# Editing a nanobody against a helix-turn-helix regulator

The target is a helix-turn-helix transcriptional regulator from Pseudomonadota: MENYSCFALDRTFAALSEPTRRTILNQLVRGQEVTVTELARHLPIKLPTVLKHLNVLTQAGLVEREKRGRTVRVRLTPDPLKEAADWLTRYEGFWTQSLDRLTEIAEAREDAKRSSERKSPPKARGRS

The starting binder is a nanobody: EVQLVESGGGLVQAGGSLRLSCVASGIDSESDFQAWYRQPPGNERDWVATILFTSTLYADSVKGRFTVSRDNAKNTLYLQMNSLEPEDTATYYCWDQYNRIWGQGTLVTVSS

The two are predicted to dock like this:
Amino acid sequence: MENYSCFALDRTFAALSEPTRRTILNQLVRGQEVTVTELARHLPIKLPTVLKHLNVLTQAGLVEREKRGRTVRVRLTPDPLKEAADWLTRYEGFWTQSLDRLTEIAEAREDAKRSSERKSPPKARGRS
Amino acid sequence: EVQLVESGGGLVQAGGSLRLSCVASGIDSESDFQAWYRQPPGNERDWVATILFTSTLYADSVKGRFTVSRDNAKNTLYLQMNSLEPEDTATYYCWDQYNRIWGQGTLVTVSS
Repeated sequence: MENYSCFALDRTFAALSEPTRRTILNQLVRGQEVTVTELARHLPIKLPTVLKHLNVLTQAGLVEREKRGRTVRVRLTPDPLKEAADWLTRYEGFWTQSLDRLTEIAEAREDAKRSSERKSPPKARGRS
Repeated sequence: EVQLVESGGGLVQAGGSLRLSCVASGIDSESDFQAWYRQPPGNERDWVATILFTSTLYADSVKGRFTVSRDNAKNTLYLQMNSLEPEDTATYYCWDQYNRIWGQGTLVTVSS
């Protein structure tokens, strides 16, 4: 098992669990960078509250803030979203695969010829 | 170095279709976060569509008419534009979020 910290994934899901932070991310998923002031203008909350949300998103690695002169620009850094999405997809495949395996075991108990193999050998990541 | 090159623009009648391509060179890994923007004559650059991982997002003005897609093997971002309207006339740009670069743009003119 890879040593990915469950704390990083926990921070990602905690950051996503709040509607204002999801709204902020929805504005950032279009791409580009926006200033903190522009981001706050589109939200029905005060700037200090926006900054608190941005701190949580930054600590989760979901946004990056960069000072450009007198302004601060914000952009989405999507790697933690990829990790969360990958984790969710892995669970979906697990349930589907487990149901298929149970069906195959029930049907293949008399036909042992194919039951000696897992559905496919694990493919090593370094095959090339 | 990383470059984005758009192509596929041109003159088309209203109701017609075009497919734009944005070929990326020098990008190390599959870029999962790319977008199309457009700049109508005399106006600001507007967001059109984004691909983020396997998800696609569209501006309301193009939903149902435009489709963004990506061929990772060719490192190419596409924008399929159907049911084109004169208001779609613009220079179309692709954007790569990881590299923070724009392409040079391709002009689309939709005539009535």

The site centers on the target's V29, the loop from R30 to E33, and a stretch from R75 to A85 that runs from strand into helix. It offers nonpolar surfaces and backbone groups, bordered by mixed charges. The nanobody meets it with all three binding loops (CDR1, CDR2 and CDR3) and part of its framework. Residues are numbered sequentially along each chain, without an antibody scheme.

Nothing here is measured in a lab: a model predicts the structures, and its rating of the interface decides each outcome. Each variant is built on and compared with the parent sequence, the best design so far.

## 1. What do D32N, L57G and R100Q do?

They are predicted to impair binding severely. The binder's D32 forms a salt bridge with target K82, L57 rests on target V29, and R100 pairs with target E33 and E66. Neutral amides cannot form salt bridges and glycine has no side chain to pack, so any of these losses could matter.

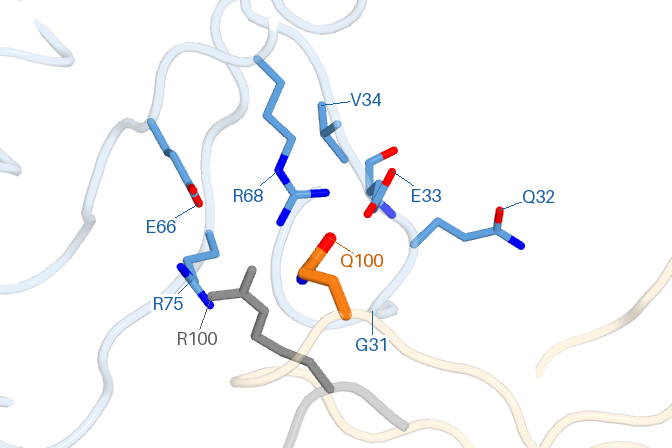
R100Q near target E33, E66, R68 and R75, with the old side chain gray, the new one orange and target residues blue. The close-ups each come from a single predicted structure, whose polar contacts are dashed; the description keeps to bonds found in a majority of the models.

## 2. How do F33Y and Y98F fare?

The calculation strongly disfavors them and finds no reliable placement for the binder. In the parent sequence, CDR1's F33 nestles against target V29, G31, L76 and P78, while CDR3's Y98 touches that same proline. An added hydroxyl may fit poorly at 33, though the one removed at 98 could also count.

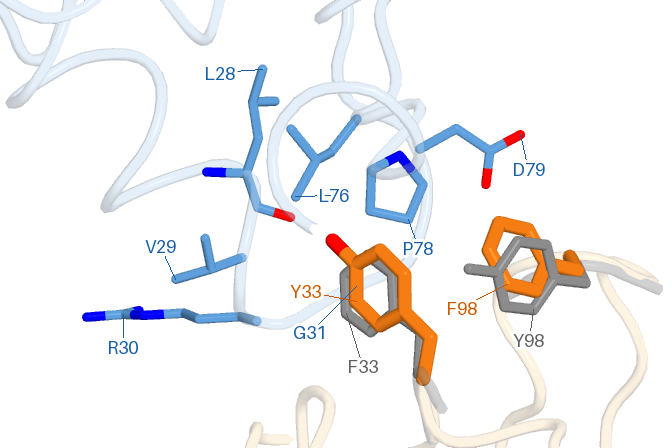
F33Y and Y98F overlaid on the parent's pose, near target V29, G31, L76 and P78.

## 3. What about F33L with Q97Y?

This pair is expected to reduce affinity. Leucine shrinks the side chain facing target V29, while tyrosine replaces a CDR3 glutamine that hydrogen-bonds to the backbone of target Q32 and L76. The new arrangement is uncertain, but a bulky ring may be unable to reproduce those bonds.

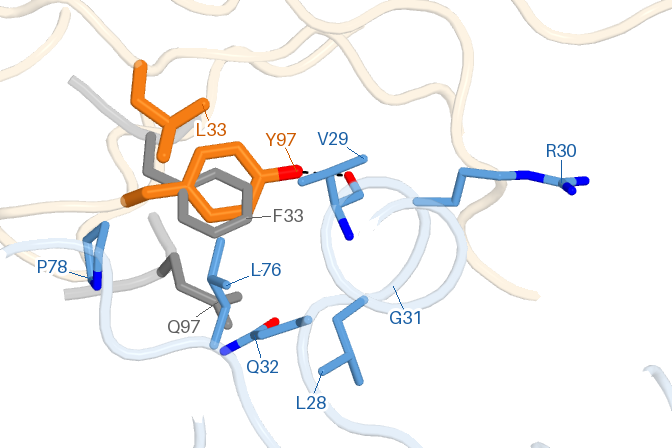
Q97Y and F33L beside target V29, G31, Q32 and L76.

## 4. What happens with D32K, F33V and L52N?

The modelled interface deteriorates sharply, leaving no clear binding geometry. Lysine puts a positive charge where the binder paired with target K82. Valine and asparagine also withdraw nonpolar surface from target V29 and P78, so repulsion and poorer packing are both plausible causes.

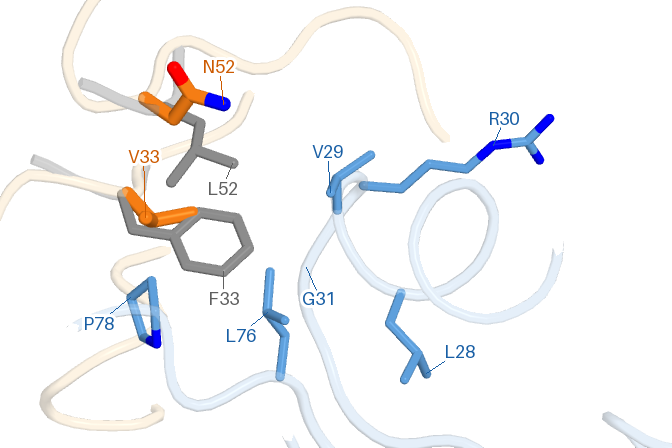
F33V and L52N overlaid on the parent's pose, near target V29 and P78.

## 5. How does F33L fare with T54S?

The combination is predicted to improve binding, and both edits enter the parent sequence. L33 keeps target V29 and G31 but gives up L76 and P78. The binder's T50 and W95 gain hydrogen bonds to the backbone of target V29 and G31, respectively, although other contacts lapse, including Q97's bond to target Q32.

A smaller side chain may let the target loop settle differently. CDR2 position 54 makes no lasting contact before or after, but its contribution cannot be excluded.

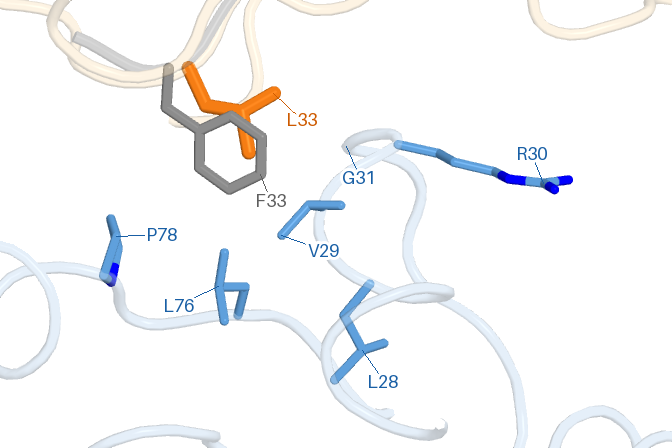
F33L beside target V29, G31, L76 and P78.

## 6. What do L33I and W95F change?

They are predicted to be highly deleterious, and the binder's position becomes uncertain. CDR3's W95 lies against target G31 and Q32 and hydrogen-bonds to the G31 backbone. Phenylalanine lacks tryptophan's NH donor, while isoleucine branches closer to the backbone than leucine and may sit awkwardly against target V29.

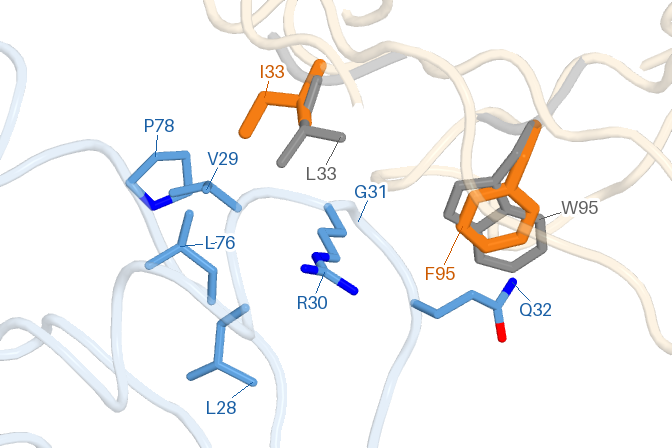
L33I and W95F overlaid on the parent's pose, near target V29, G31 and Q32.

## 7. What follows from D32L, S55A and Q97N?

The calculation disfavors this variant. L32 trades an aspartate's proximity to the target's acidic D79 for packing against P78, D79 and K82. The shorter N97 keeps the bond to target L76 and adds a backbone bond to R75, while CDR2 position 55 stays out of contact. Framework W102 loses target Q32, but other contacts appear, so the decline has no clear explanation.

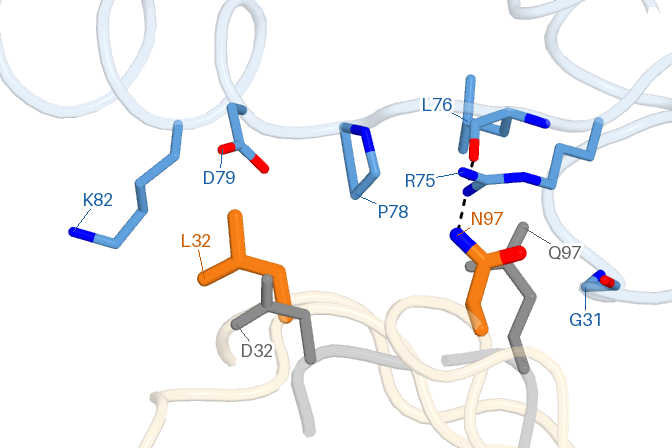
Q97N and D32L near target R75, L76, P78, D79 and K82.

## 8. How do F53L and R100L fare?

Affinity is expected to fall steeply, and no dependable structure emerges. CDR2's F53 leans on target P78 and K82. CDR3's R100 pairs with target E33 and E66, despite the target's nearby R68 and R75. Leucine at 100 would leave a greasy group among these charges, a likely cost.

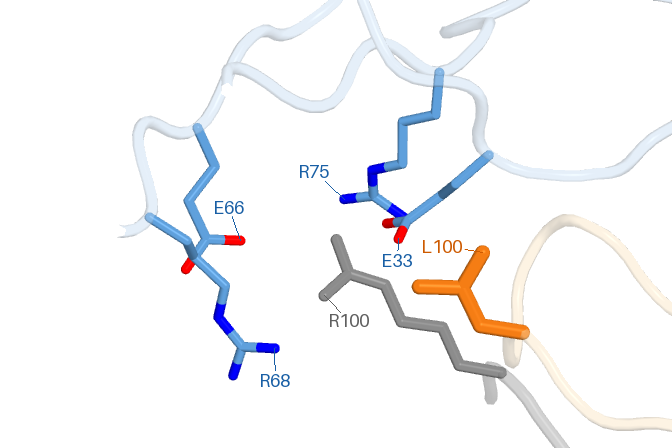
R100L among target E33, E66, R68 and R75.

## 9. What about F53V with R100E?

These edits are strongly disfavored by the calculation, with the new contacts unresolved. Glutamate could in principle attract target R68 and R75, but it would also face the target's E33 and E66. Valine, meanwhile, may be too short to cover target P78 and K82.

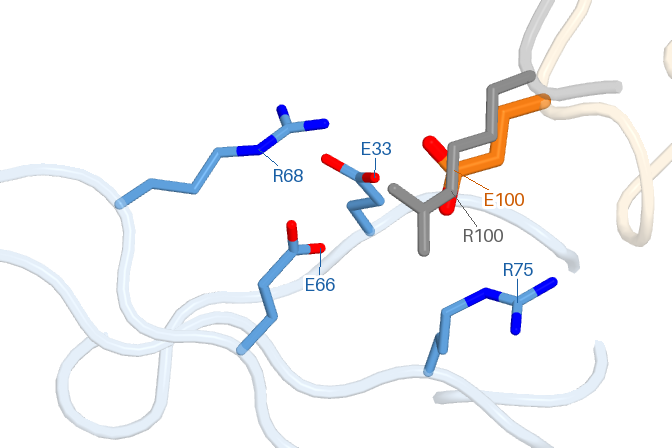
R100E among target E33, E66, R68 and R75.

## 10. What happens with F53L and L57Y?

The modelled interface improves, and both CDR2 edits are carried forward. Position 53 shifts from target P78 and K82 to L81 and K82, while Y57 stays on target V29. The binder's L52 picks up target L76 and D32 picks up P78, though R100 loses its salt bridge to E66.

Better nonpolar fit may explain the gain. F53L is evidently acceptable here, which casts suspicion on R100L in variant 8.

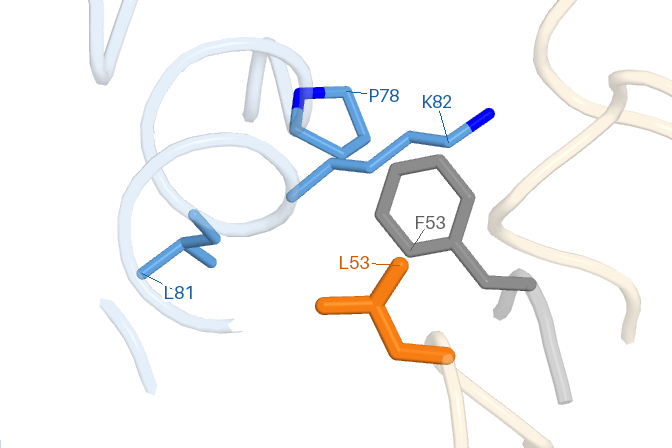
F53L beside target P78, L81 and K82.

## 11. What do L52F and Y57W do?

They are expected to reduce affinity greatly. In the parent sequence, L52 fits against target L76 and P78, and Y57 against V29. Both replacements are larger, so crowding is a reasonable guess, although the model offers no trustworthy pose to check.

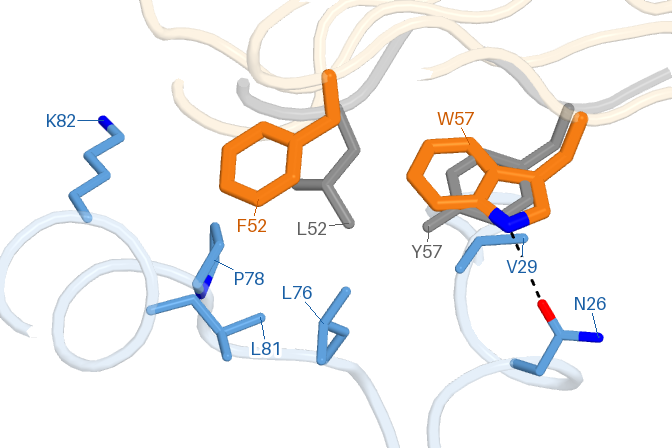
L52F and Y57W near target V29, L76 and P78.

## 12. How do D32T, L52F and R100Q fare?

The predicted effect is strongly deleterious, with no settled binding mode. Threonine gives up D32's salt bridge to target K82, and phenylalanine again adds bulk beside target L76 and P78. Glutamine removes a positive charge near target R75, but any relief appears to be outweighed.

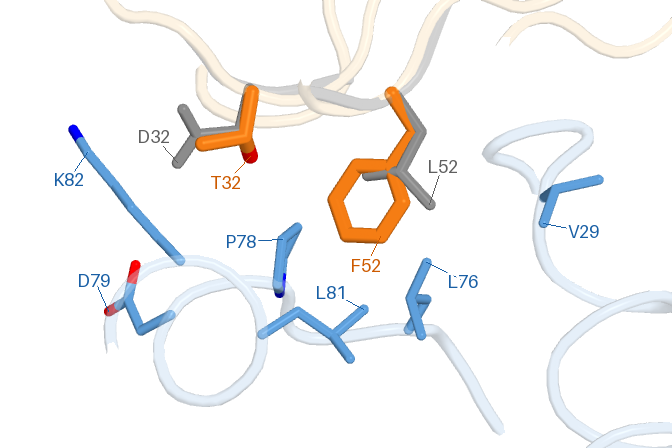
L52F and D32T overlaid on the parent's pose, near target L76, P78, D79 and K82.

## 13. What comes of D32W, L52I and L53G?

The modelled interface deteriorates badly and loses its defined geometry. Tryptophan replaces the acid paired with target K82, isoleucine reshapes the contact with target L76 and P78, and glycine removes the side chain covering target L81 and K82. Their effects cannot be separated.

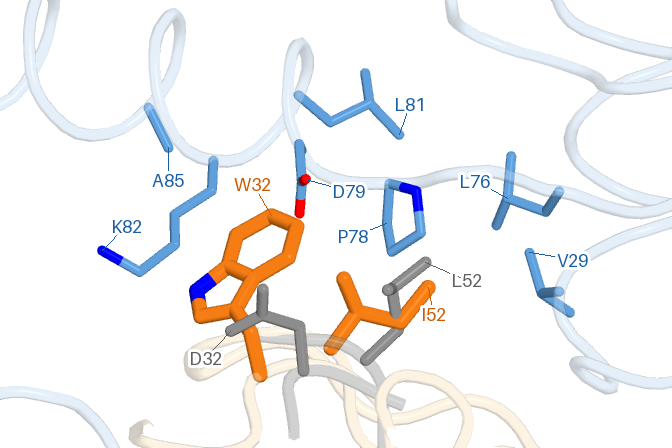
D32W and L52I near target L76, P78, D79 and K82.

## 14. What about E30L, Q34M and N99H?

Together they are predicted to be beneficial, and all three join the parent sequence. CDR1's E30 forms a salt bridge with target K82 before the edit, whereas L30 has no persistent partner. Neither position 34 in CDR1 nor 99 in CDR3 steadily touches the target in either design. The contacts do not explain this gain.

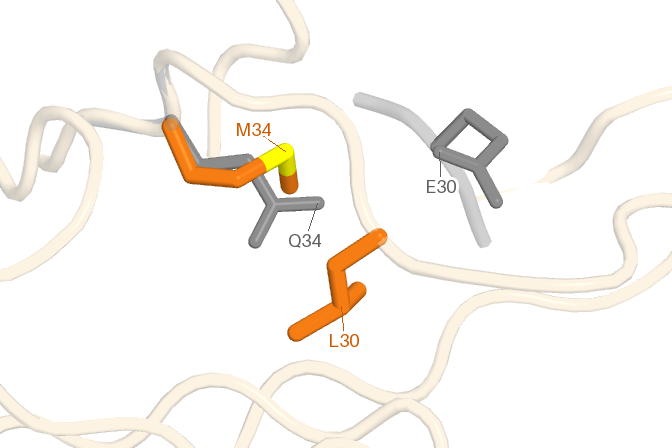
E30L and Q34M with the old binder overlaid on the new pose and no target residue close enough to draw.

## 15. What do Q97H and Y98K change?

They are predicted to be about neutral, so the parent sequence stays. H97 preserves glutamine's contacts with target G31, R75 and L76 and adds hydrogen bonds to G31 and R75. K98 loses tyrosine's glancing contact with that arginine. Elsewhere, R100 gains a salt bridge to target E64, while W95 stops packing against G31. Extra polar contacts may merely repay the cost of displacing water.

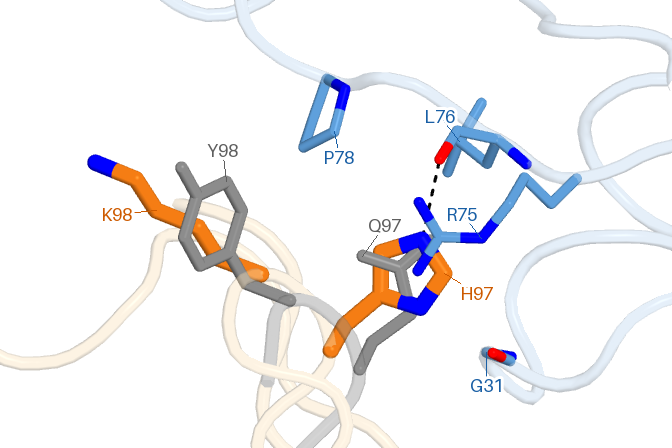
Q97H and Y98K near target G31, R75, L76 and P78.

## 16. How do D32L, Y57F and Y98G fare?

This variant is expected to enhance affinity and becomes the parent sequence. L32 lies against target P78, D79 and K82, giving up the salt bridge to K82 but also the like-charge pairing with D79. F57 holds target V29 without a hydroxyl, and G98 only grazes target R75, as tyrosine does.

Neutral packing may suit this mixed-charge patch. However, D32L also appears in the disfavored variant 7, so its companions or background evidently matter.

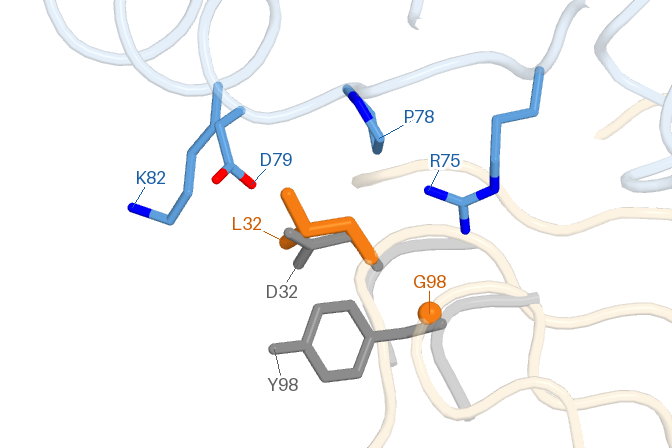
D32L and Y98G near target R75, P78, D79 and K82.

## 17. What happens with L32R, L33K and L52K?

They are predicted to impair binding drastically, and the model cannot place the binder with confidence. The three leucines cover target V29, G31, P78 and neighboring residues. Burying positive charges on this largely nonpolar surface would probably be costly, even with target D79 nearby.

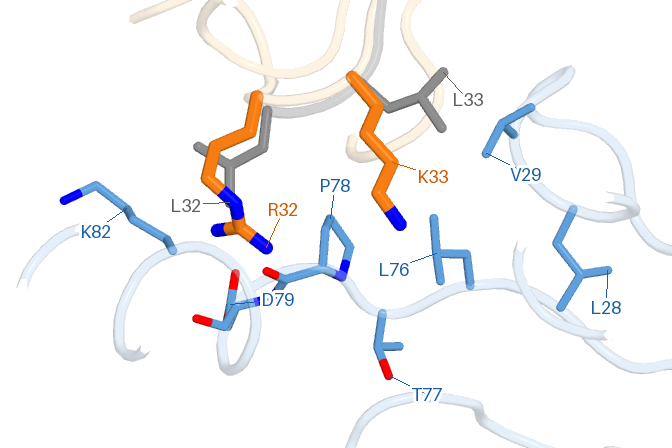
L33K and L32R overlaid on the parent's pose, near target V29, P78, D79 and K82.

## 18. What follows from L33Y, A35W and W95H?

The calculation heavily disfavors them and yields no firm pose. Tyrosine enlarges the side chain facing target V29 and G31, while tryptophan replaces a CDR1 alanine that just brushes target R30. Both may crowd the loop, and histidine may not match W95's reach to the backbone of target G31.

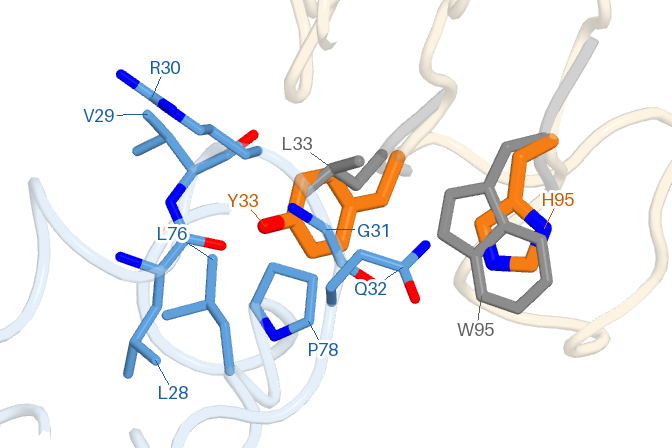
L33Y and W95H overlaid on the parent's pose, near target V29, R30, G31 and Q32.

## 19. What do L53Y and G98I do?

A large loss of affinity is predicted. Y53 keeps target K82, reaches A85 and hydrogen-bonds to D86, but leaves L81. I98 loses glycine's faint contact with target R75. The lost nonpolar packing may outweigh the new bond, or isoleucine may strain CDR3.

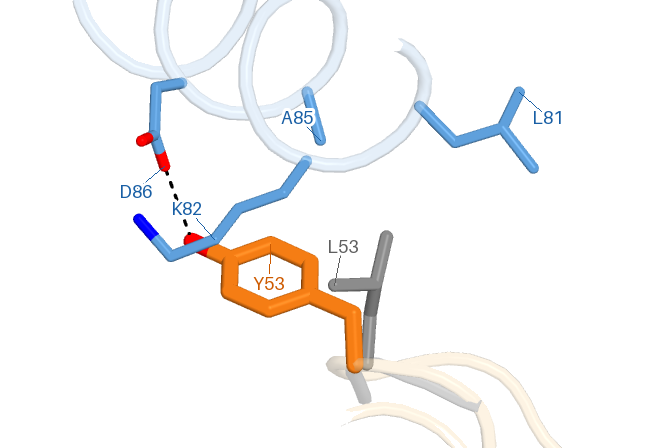
L53Y beside target L81, K82, A85 and D86.

## What does this target want from a binder?

The best design is variant 16, which the calculation favors by a wide margin over the start: EVQLVESGGGLVQAGGSLRLSCVASGIDSLSLLMAWYRQPPGNERDWVATILLSSTFYADSVKGRFTVSRDNAKNTLYLQMNSLEPEDTATYYCWDQGHRIWGQGTLVTVSS

It carries E30L, D32L, F33L, Q34M, F53L, T54S, L57F, Y98G and N99H, and its interface is confidently predicted.

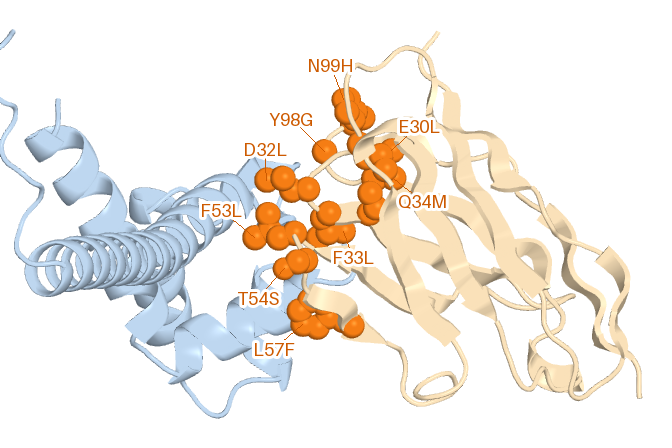
The final complex, with the target pale blue, the binder pale orange and side chains that differ from the start as orange spheres.

The predictions favor medium-sized nonpolar side chains at the center: binder L33 on target V29 and G31, L32 and L52 on target P78, and L53 on target L81 and K82. Phenylalanine or tyrosine at 57 suits target V29.

They also favor hydrogen bonds to the target's backbone, from binder Y37 to R30, T50 to V29, W95 to G31 and Q97 to L76, with histidine apparently acceptable at 97. Framework tryptophans W47 and W102 cover target R30 and Q32, and the binder's R100 supplies a positive partner for target E33.

Variants are disfavored when they put charges on the nonpolar center, enlarge L52, place tyrosine or a beta-branched residue at 33, or replace W95 or R100. Because every variant combines edits, these are patterns to avoid rather than isolated effects.